Designing a small binder for an IstB-like protein

How can a small helical protein cover a greasy surface while satisfying the charged and polar groups around it? That is the problem posed by this site on the IstB-like ATP binding protein of Alicyclobacillus macrosporangiidus, where mostly helical segments display hydrocarbon side chains among lysines, arginines and acids.

Target sequence: MQAPQRCGASVRVVQTFTHNPRRLKGTVKLELEKSLMRSFSAGNWLNAHHNILITGPTGVGKSYIACALGNFACRQGRTTRYFRTSRIMSELAMARGDGSFQRVLSKLAKTEVLILDDFGLSPLTSNQCTDLMEVIDDRTNAVTIIASRLPIENWYATFEDPTTADAILDRLVHNAYKIRLTGESMRKIRGFLTEDSAETRE

Starting binder: DISPSMVYFFIGLLIRSAAWQAGQKKYGDPNDPGFKEYVKEVDKAFQDFVEEVIDIDPKDEKKIKKAARKFKRRIKRLQKKYLEQ

Predicted structure:
Amino acid sequence: MQAPQRCGASVRVVQTFTHNPRRLKGTVKLELEKSLMRSFSAGNWLNAHHNILITGPTGVGKSYIACALGNFACRQGRTTRYFRTSRIMSELAMARGDGSFQRVLSKLAKTEVLILDDFGLSPLTSNQCTDLMEVIDDRTNAVTIIASRLPIENWYATFEDPTTADAILDRLVHNAYKIRLTGESMRKIRGFLTEDSAETRE
Amino acid sequence: DISPSMVYFFIGLLIRSAAWQAGQKKYGDPNDPGFKEYVKEVDKAFQDFVEEVIDIDPKDEKKIKKAARKFKRRIKRLQKKYLEQ
Repeated sequence: MQAPQRCGASVRVVQTFTHNPRRLKGTVKLELEKSLMRSFSAGNWLNAHHNILITGPTGVGKSYIACALGNFACRQGRTTRYFRTSRIMSELAMARGDGSFQRVLSKLAKTEVLILDDFGLSPLTSNQCTDLMEVIDDRTNAVTIIASRLPIENWYATFEDPTTADAILDRLVHNAYKIRLTGESMRKIRGFLTEDSAETRE
Repeated sequence: DISPSMVYFFIGLLIRSAAWQAGQKKYGDPNDPGFKEYVKEVDKAFQDFVEEVIDIDPKDEKKIKKAARKFKRRIKRLQKKYLEQ
């Protein structure tokens, strides 16, 4: 009985879930948000290995939230690394050239929280798609936080290799917390943070 | 769009992060017992805030904002207690 459930799951079940996708999506989104907050309350928020996908228009809020999550993980004793996506892709290419690629992959696989910022800002070449696939494939027991200005549905088009794109995105998006920020959301955050800056002693 | 509870959860994360940085600036040494006690209290305050928000309707922004203001005031009191001494 050792065959993984490759999903033995040829369970045709996927097609039967969504009769009213909009309403169901809203409910599932709220439950996923509560699950993240409950994980913080229980102190084990990284143990579920759910990726966190932060999307929204250009601005500094996505990176700040990703880094605040990373800081909190560091406080809980977890290893965290931050990269702009173009930088990690450059480092992987250099590592192939100097023979250190497997060492870099092993380090990334052991990193408990990996933050990839500016995802999708530059299209990924076929070589970069291959390299990213190797990174993601080794991270089944880890959390990857993606910050991107592109909506998730537009990520596929940023990969030059469509076969690799499918494999990568299936791994990133499966059971991920999906956080869509808007300009309104950022204005609320900024407004609240500055609210107490006004001197109110009087 | 994320729910009001998630918006204020992120506000809480940012407030906590700033409070941690202020403590590091004041104490300097991460092994300083005063710094460790301060951070412990900051993290407790954040934990209590998250537990309160979980029990509020995610769309009840008024109640969630009230909980966030309570958290922010608690952080300010902790900063006065630990960082102004």

The binder has 85 residues and three helices, and every edit is made to it. All structures and effects on binding are computational judgments drawn from predicted complexes, not measurements. Each variant is compared with the working design, the best one so far.

Problem. What does S3I do in the binder's opening loop?

Solution. It is expected to reduce affinity. Ser3 hydrogen-bonds to target Glu33, whereas isoleucine can only rest against it. A hydroxyl probably suits that carboxylate better, and Ser3 stays.

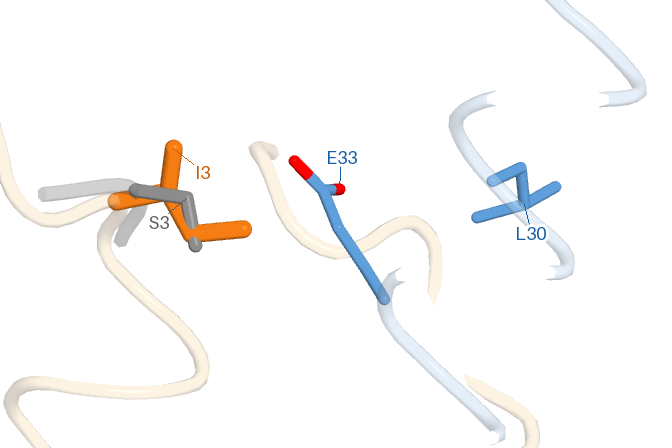
S3I near target Leu30 and Glu33, with the old side chain gray, the new one orange and target residues blue. These views use one predicted model apiece and draw its polar contacts as dashes; some don't hold up in repeat predictions, and the text doesn't count them.

Problem. How does F10L, in helix 1, affect binding?

Solution. Predicted affinity increases. Leucine keeps the ring's contacts with target Ile65 and Ile179 and adds Ile189. Its smaller, branched side chain may fit better among these isoleucines. F10L enters the working design.

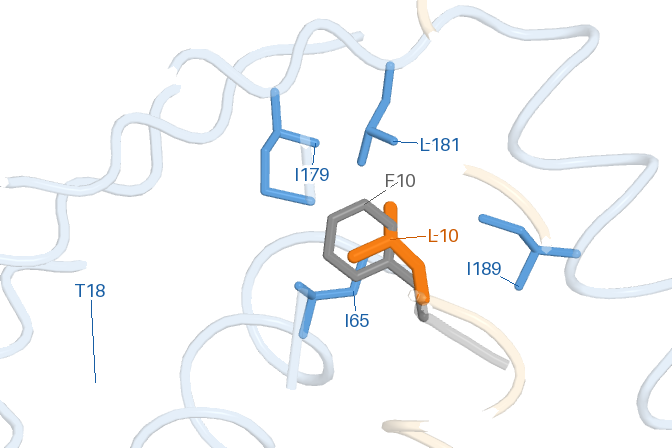
F10L with target Ile65, Ile179 and Ile189.

Problem. What follows from S17D, further along helix 1?

Solution. The edit is predicted to boost binding and is carried forward. Like serine, aspartate lies against target Ala68, but it also hydrogen-bonds to target Asn71, replacing a bond from binder Arg16. The carboxylate plausibly suits that amide, although the pose also shifts and may contribute.

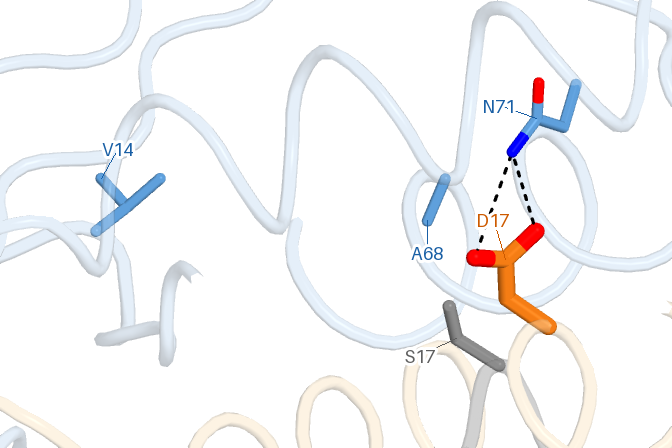
S17D with target Ala68 and Asn71.

Problem. How do L13S and L14N fare together in helix 1?

Solution. Predicted affinity decreases sharply, and the pair is dropped. Leu13 grazes target Phe40, Ala68 and Leu69, while Leu14 packs against target Tyr64 and Leu193. With both made polar, the model finds no reliable placement for the binder. Lost hydrophobic packing is a likely cause, but the edits cannot be separated.

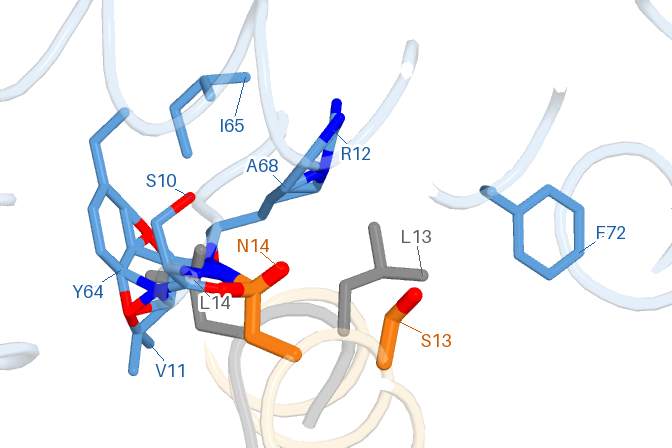
L13S and L14N near target Tyr64, Ile65, Ala68 and Phe72.

Problem. What about L14D alone?

Solution. It is predicted to be very harmful. Aspartate still touches target Tyr64 and even hydrogen-bonds to it, but loses target Leu193. One hydrogen bond probably cannot repay the cost of placing a charge in greasy surroundings. Leu14 stays.

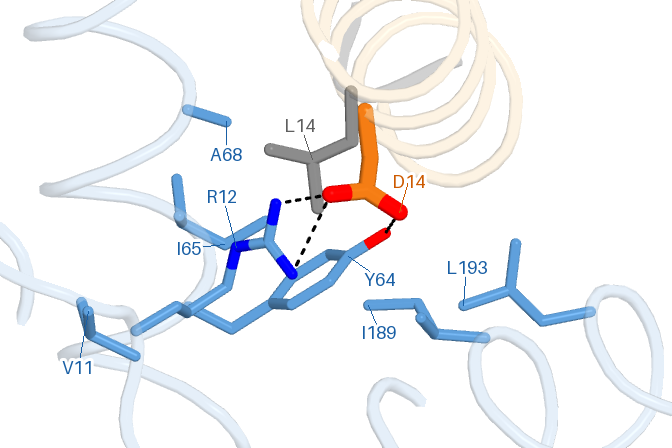
L14D with target Tyr64, Ile65 and Leu193.

Problem. What is the effect of F46P in helix 2?

Solution. It is expected to reduce affinity greatly and is discarded. Phe46 rests on target Ser41, which proline hardly reaches. Proline also lacks the backbone NH needed for helical hydrogen bonding, so the damage may extend to the helix itself.

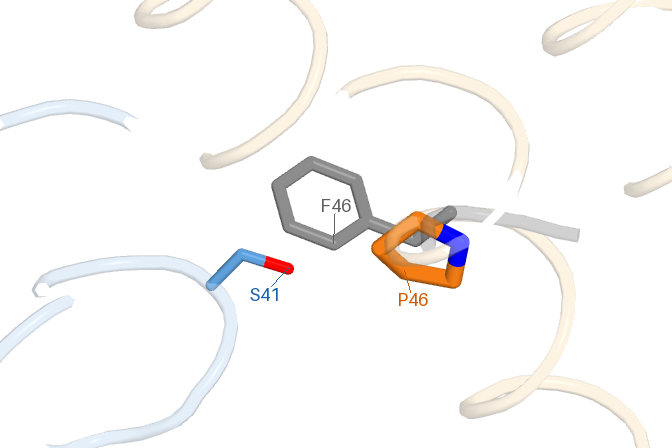
F46P beside target Ser41.

Problem. How does L14H compare with the working design?

Solution. Predicted affinity falls steeply, so leucine remains. Histidine touches the same target residues, Tyr64 and Leu193, but the pose shifts and binder Asp17 leaves target Ala68. A flat, polar ring seems a poor substitute here, even with the same neighbors.

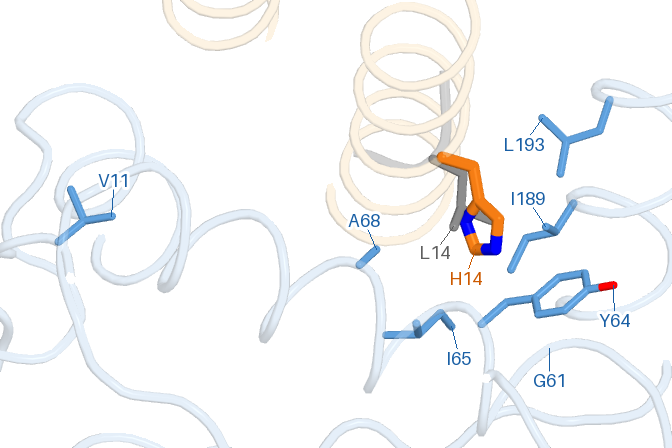
L14H with target Tyr64, Ile65 and Leu193.

Problem. What happens with F9R in helix 1 and D43N in helix 2?

Solution. Together they are predicted to diminish binding severely, and neither is kept. Arg9 retains target Met37 but loses the ring's contact with target Phe40. Asn43, being neutral, gives up the salt bridge to target Arg75. Either a charge beside hydrophobic residues or the lost ion pair could be responsible.

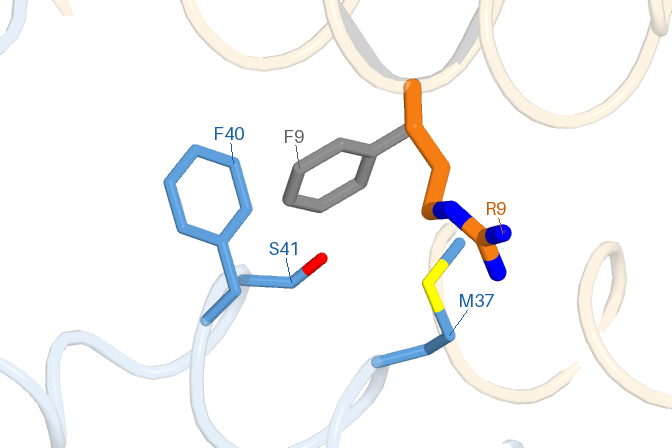
F9R with target Met37, Phe40 and Ser41.

Problem. Does I15L, in helix 1, change binding?

Solution. It is predicted to be harmless but brings no gain, so Ile15 stays. Both isomers pack against target Leu193, suggesting that this contact tolerates either branching pattern.

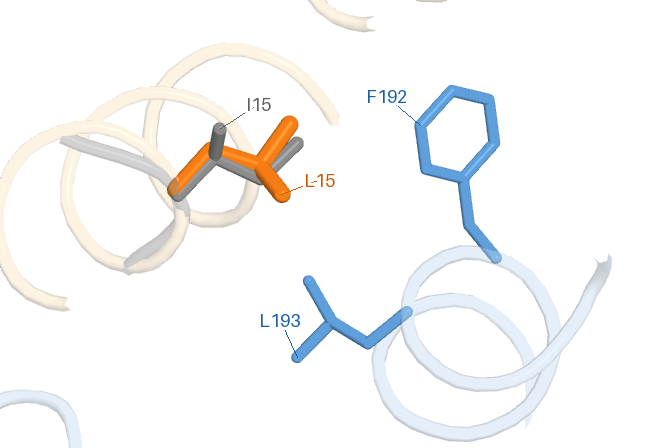
I15L with target Phe192 and Leu193.

Problem. What comes of combining L13Y and F46L?

Solution. Predicted affinity decreases, and both are set aside. Tyr13 reaches target Phe72, while binder Arg16 loses its contact with that ring. Leu46 no longer holds target Ser41. Crowding at one position or lost reach at the other could explain the result.

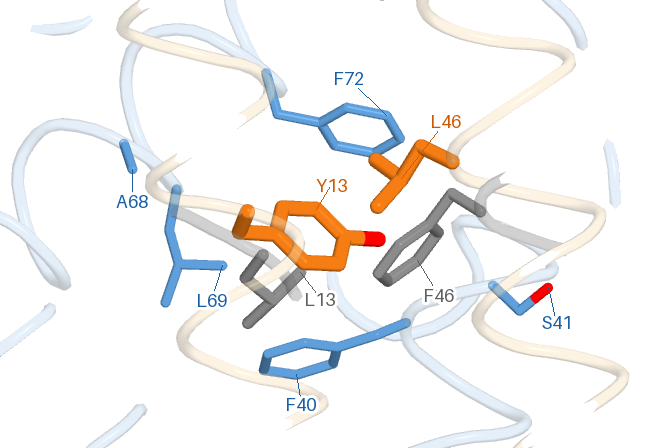
L13Y and F46L near target Phe40, Ser41 and Phe72.

Problem. What does F35Y do in helix 2?

Solution. Predicted affinity is essentially unchanged, and Phe35 remains. Phenylalanine has no stable contact with the target, and tyrosine only brushes target Arg75, apparently too lightly to matter.

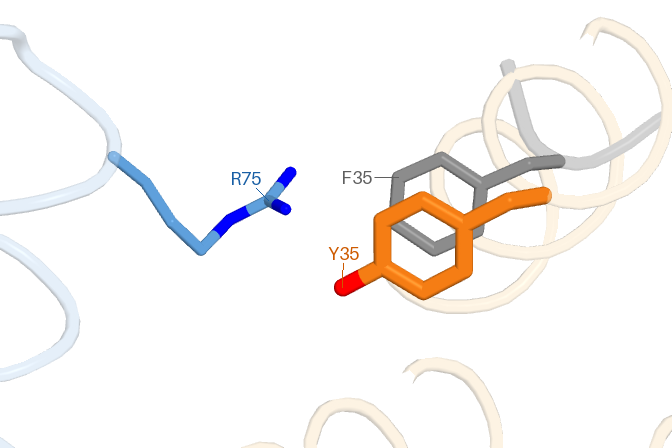
F35Y near target Arg75.

Problem. How does D1S, at the binder's amino terminus, fare?

Solution. It is expected to leave affinity about the same and is not adopted. Both residues make a backbone hydrogen bond with target Lys29, an interaction that does not appear to need the acidic side chain.

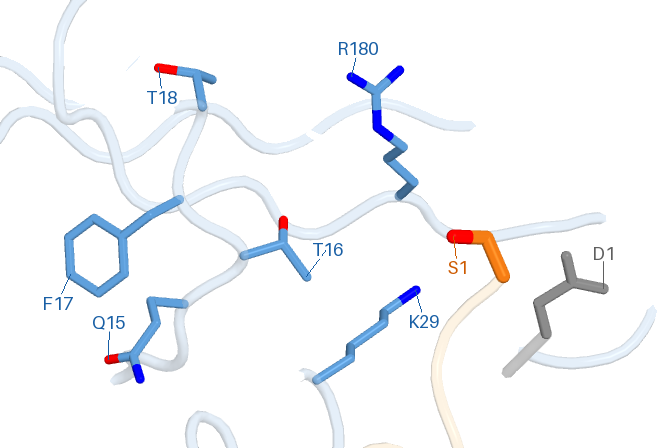
D1S with target Lys29, Arg180 and Thr16.

Problem. What is the effect of Q24L in helix 1?

Solution. Predicted binding holds level, so Gln24 stays. Neither side chain engages the target consistently, and the added hydrocarbon presumably has nothing to bury against.

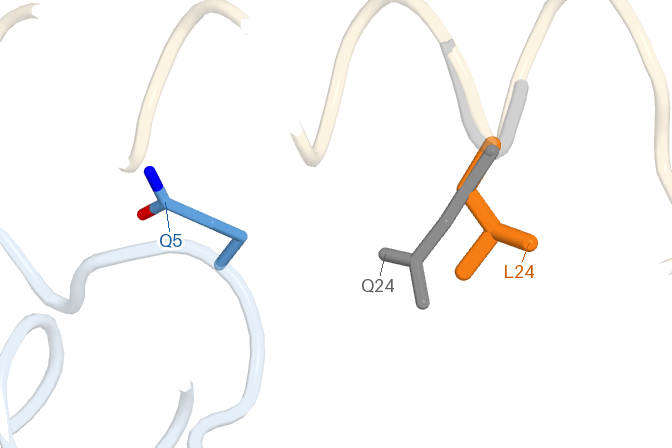
Q24L with target Gln5.

Problem. What results from F9L together with L13R?

Solution. The pair is predicted to be very harmful and is rejected. Phe9 covers target Met37 and Phe40, and Leu13 lightly meets the adjoining hydrophobic surface. After the edits, no dependable complex emerges. Arginine's charge is a plausible culprit, though neither edit is tested alone.

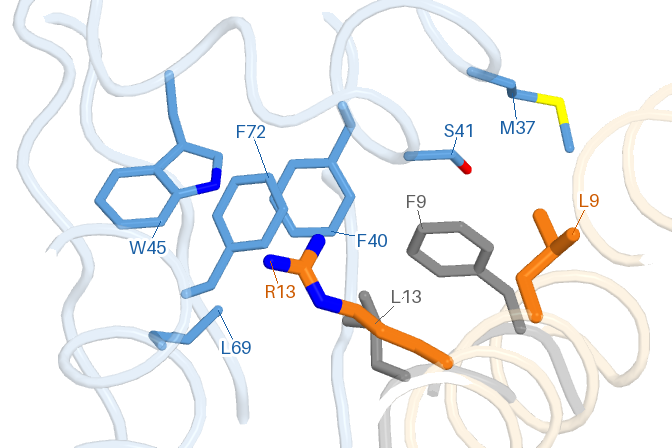
F9L and L13R near target Met37, Phe40, Leu69 and Phe72.

Problem. How do L14G and W20Y, both in helix 1, affect binding?

Solution. They are expected to reduce affinity and are not kept. Gly14 loses target Leu193 and only skims target Tyr64 and Ala68. Tyr20 keeps tryptophan's contact with target Arg75 but loses target Phe72, and the pose shifts. The decline is milder than with aspartate or histidine at position 14, hinting that a gap costs less than a misplaced polar group.

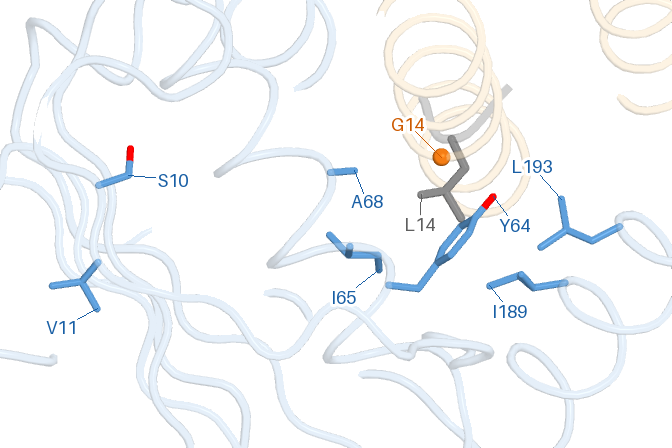
L14G with target Tyr64, Ala68 and Leu193.

Problem. What does W20Y do by itself?

Solution. Predicted affinity barely moves, and Trp20 remains. Tyrosine again keeps target Arg75 and gives up target Phe72, so the smaller ring seems sufficient. This points to L14G as the main liability in the preceding pair.

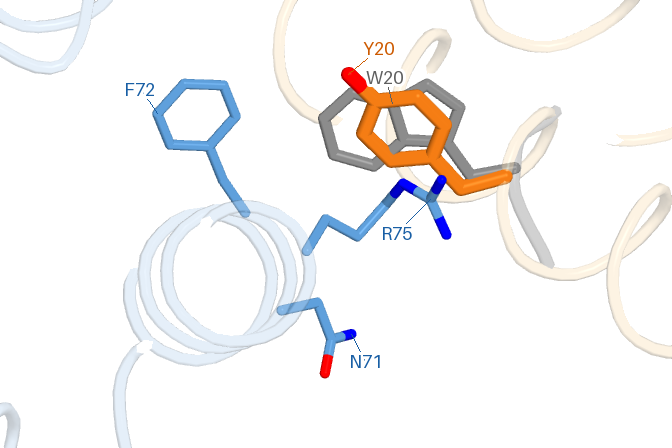
W20Y with target Phe72 and Arg75.

Problem. What happens when F9G is paired with E51N in helix 2?

Solution. The pair is expected to enhance affinity, and both edits join the working design. Gly9 scarcely meets target Met37 and Phe40, which the ring covered, and position 51 has no lasting target contact before or after. Elsewhere, binder Ile2 gains packing on target Ile179 and Arg180, plus a backbone hydrogen bond with Arg180. Removing bulk may let the binder settle, but the local contacts do not explain the gain, and neither edit can be credited alone.

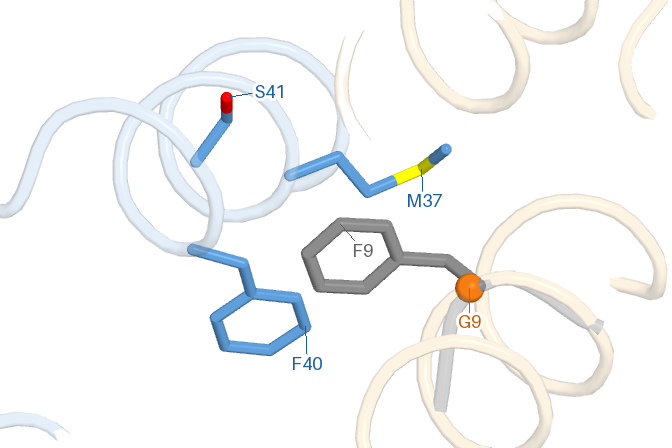
F9G with target Met37, Phe40 and Ser41.

Problem. What do D1S and the helix 1 edit Q21M do together?

Solution. They are predicted to be neutral, and the working design stands. Ser1 keeps the backbone bond to target Lys29 but loses packing on target Thr182. Met21 gives up glutamine's faint touch on target Asn71. Both lost contacts appear dispensable.

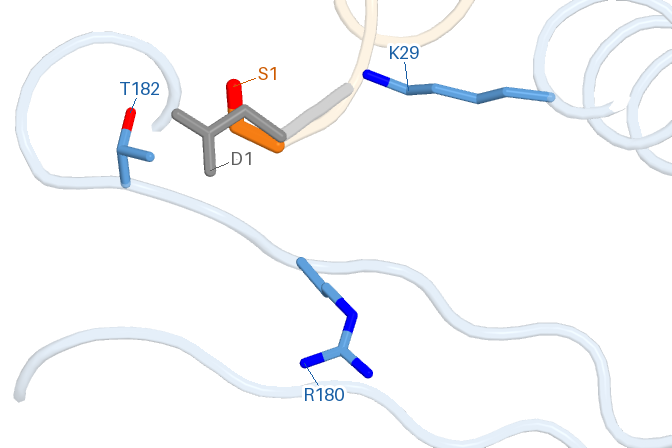
D1S with target Lys29, Arg180 and Thr182.

The best design overall carries F9G, F10L, S17D and E51N. It is predicted to bind far better than the start, with a confidently modelled interface.

Final binder: DISPSMVYGLIGLLIRDAAWQAGQKKYGDPNDPGFKEYVKEVDKAFQDFVNEVIDIDPKDEKKIKKAARKFKRRIKRLQKKYLEQ

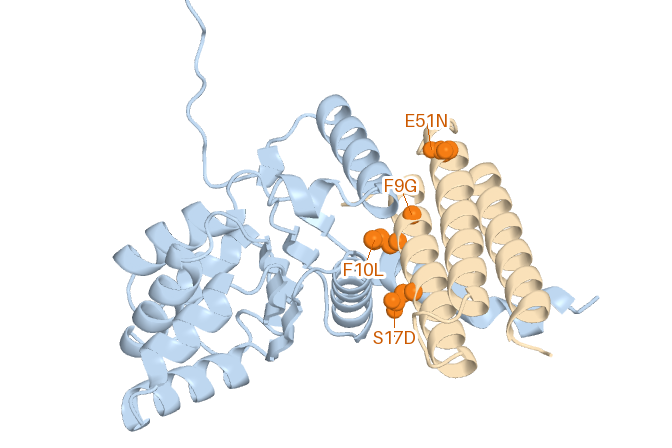
The whole final complex, with the target pale blue, the binder pale orange and side chains that differ from the start as orange spheres.

For this target, the predictions favor an aliphatic face on binder helix 1. Leu10 fits among target Ile65, Ile179 and Ile189, and Leu14 against target Tyr64, Ile65 and Leu193. Binder Ile11, Leu13 and either isoleucine or leucine at position 15 extend that surface. Position 9 can do without its ring, at least alongside Asn51.

Around this core, the models favor specific polar partners: binder Ser3 for target Glu33 and binder Asp17 for target Asn71. Either tryptophan or tyrosine at position 20 serves against target Arg75, and binder Phe46 is best left against target Phe40 and Ser41. Helix 3 packs on target Phe192 and forms salt bridges with target Lys188, Glu195 and Asp196, though no variant tests these contacts.

The predictions argue against polar or charged residues at position 14, proline at 46 and isoleucine at 3. They also caution against glycine at 14, arginine at 9 and replacing Leu13, although those changes appear only in paired edits.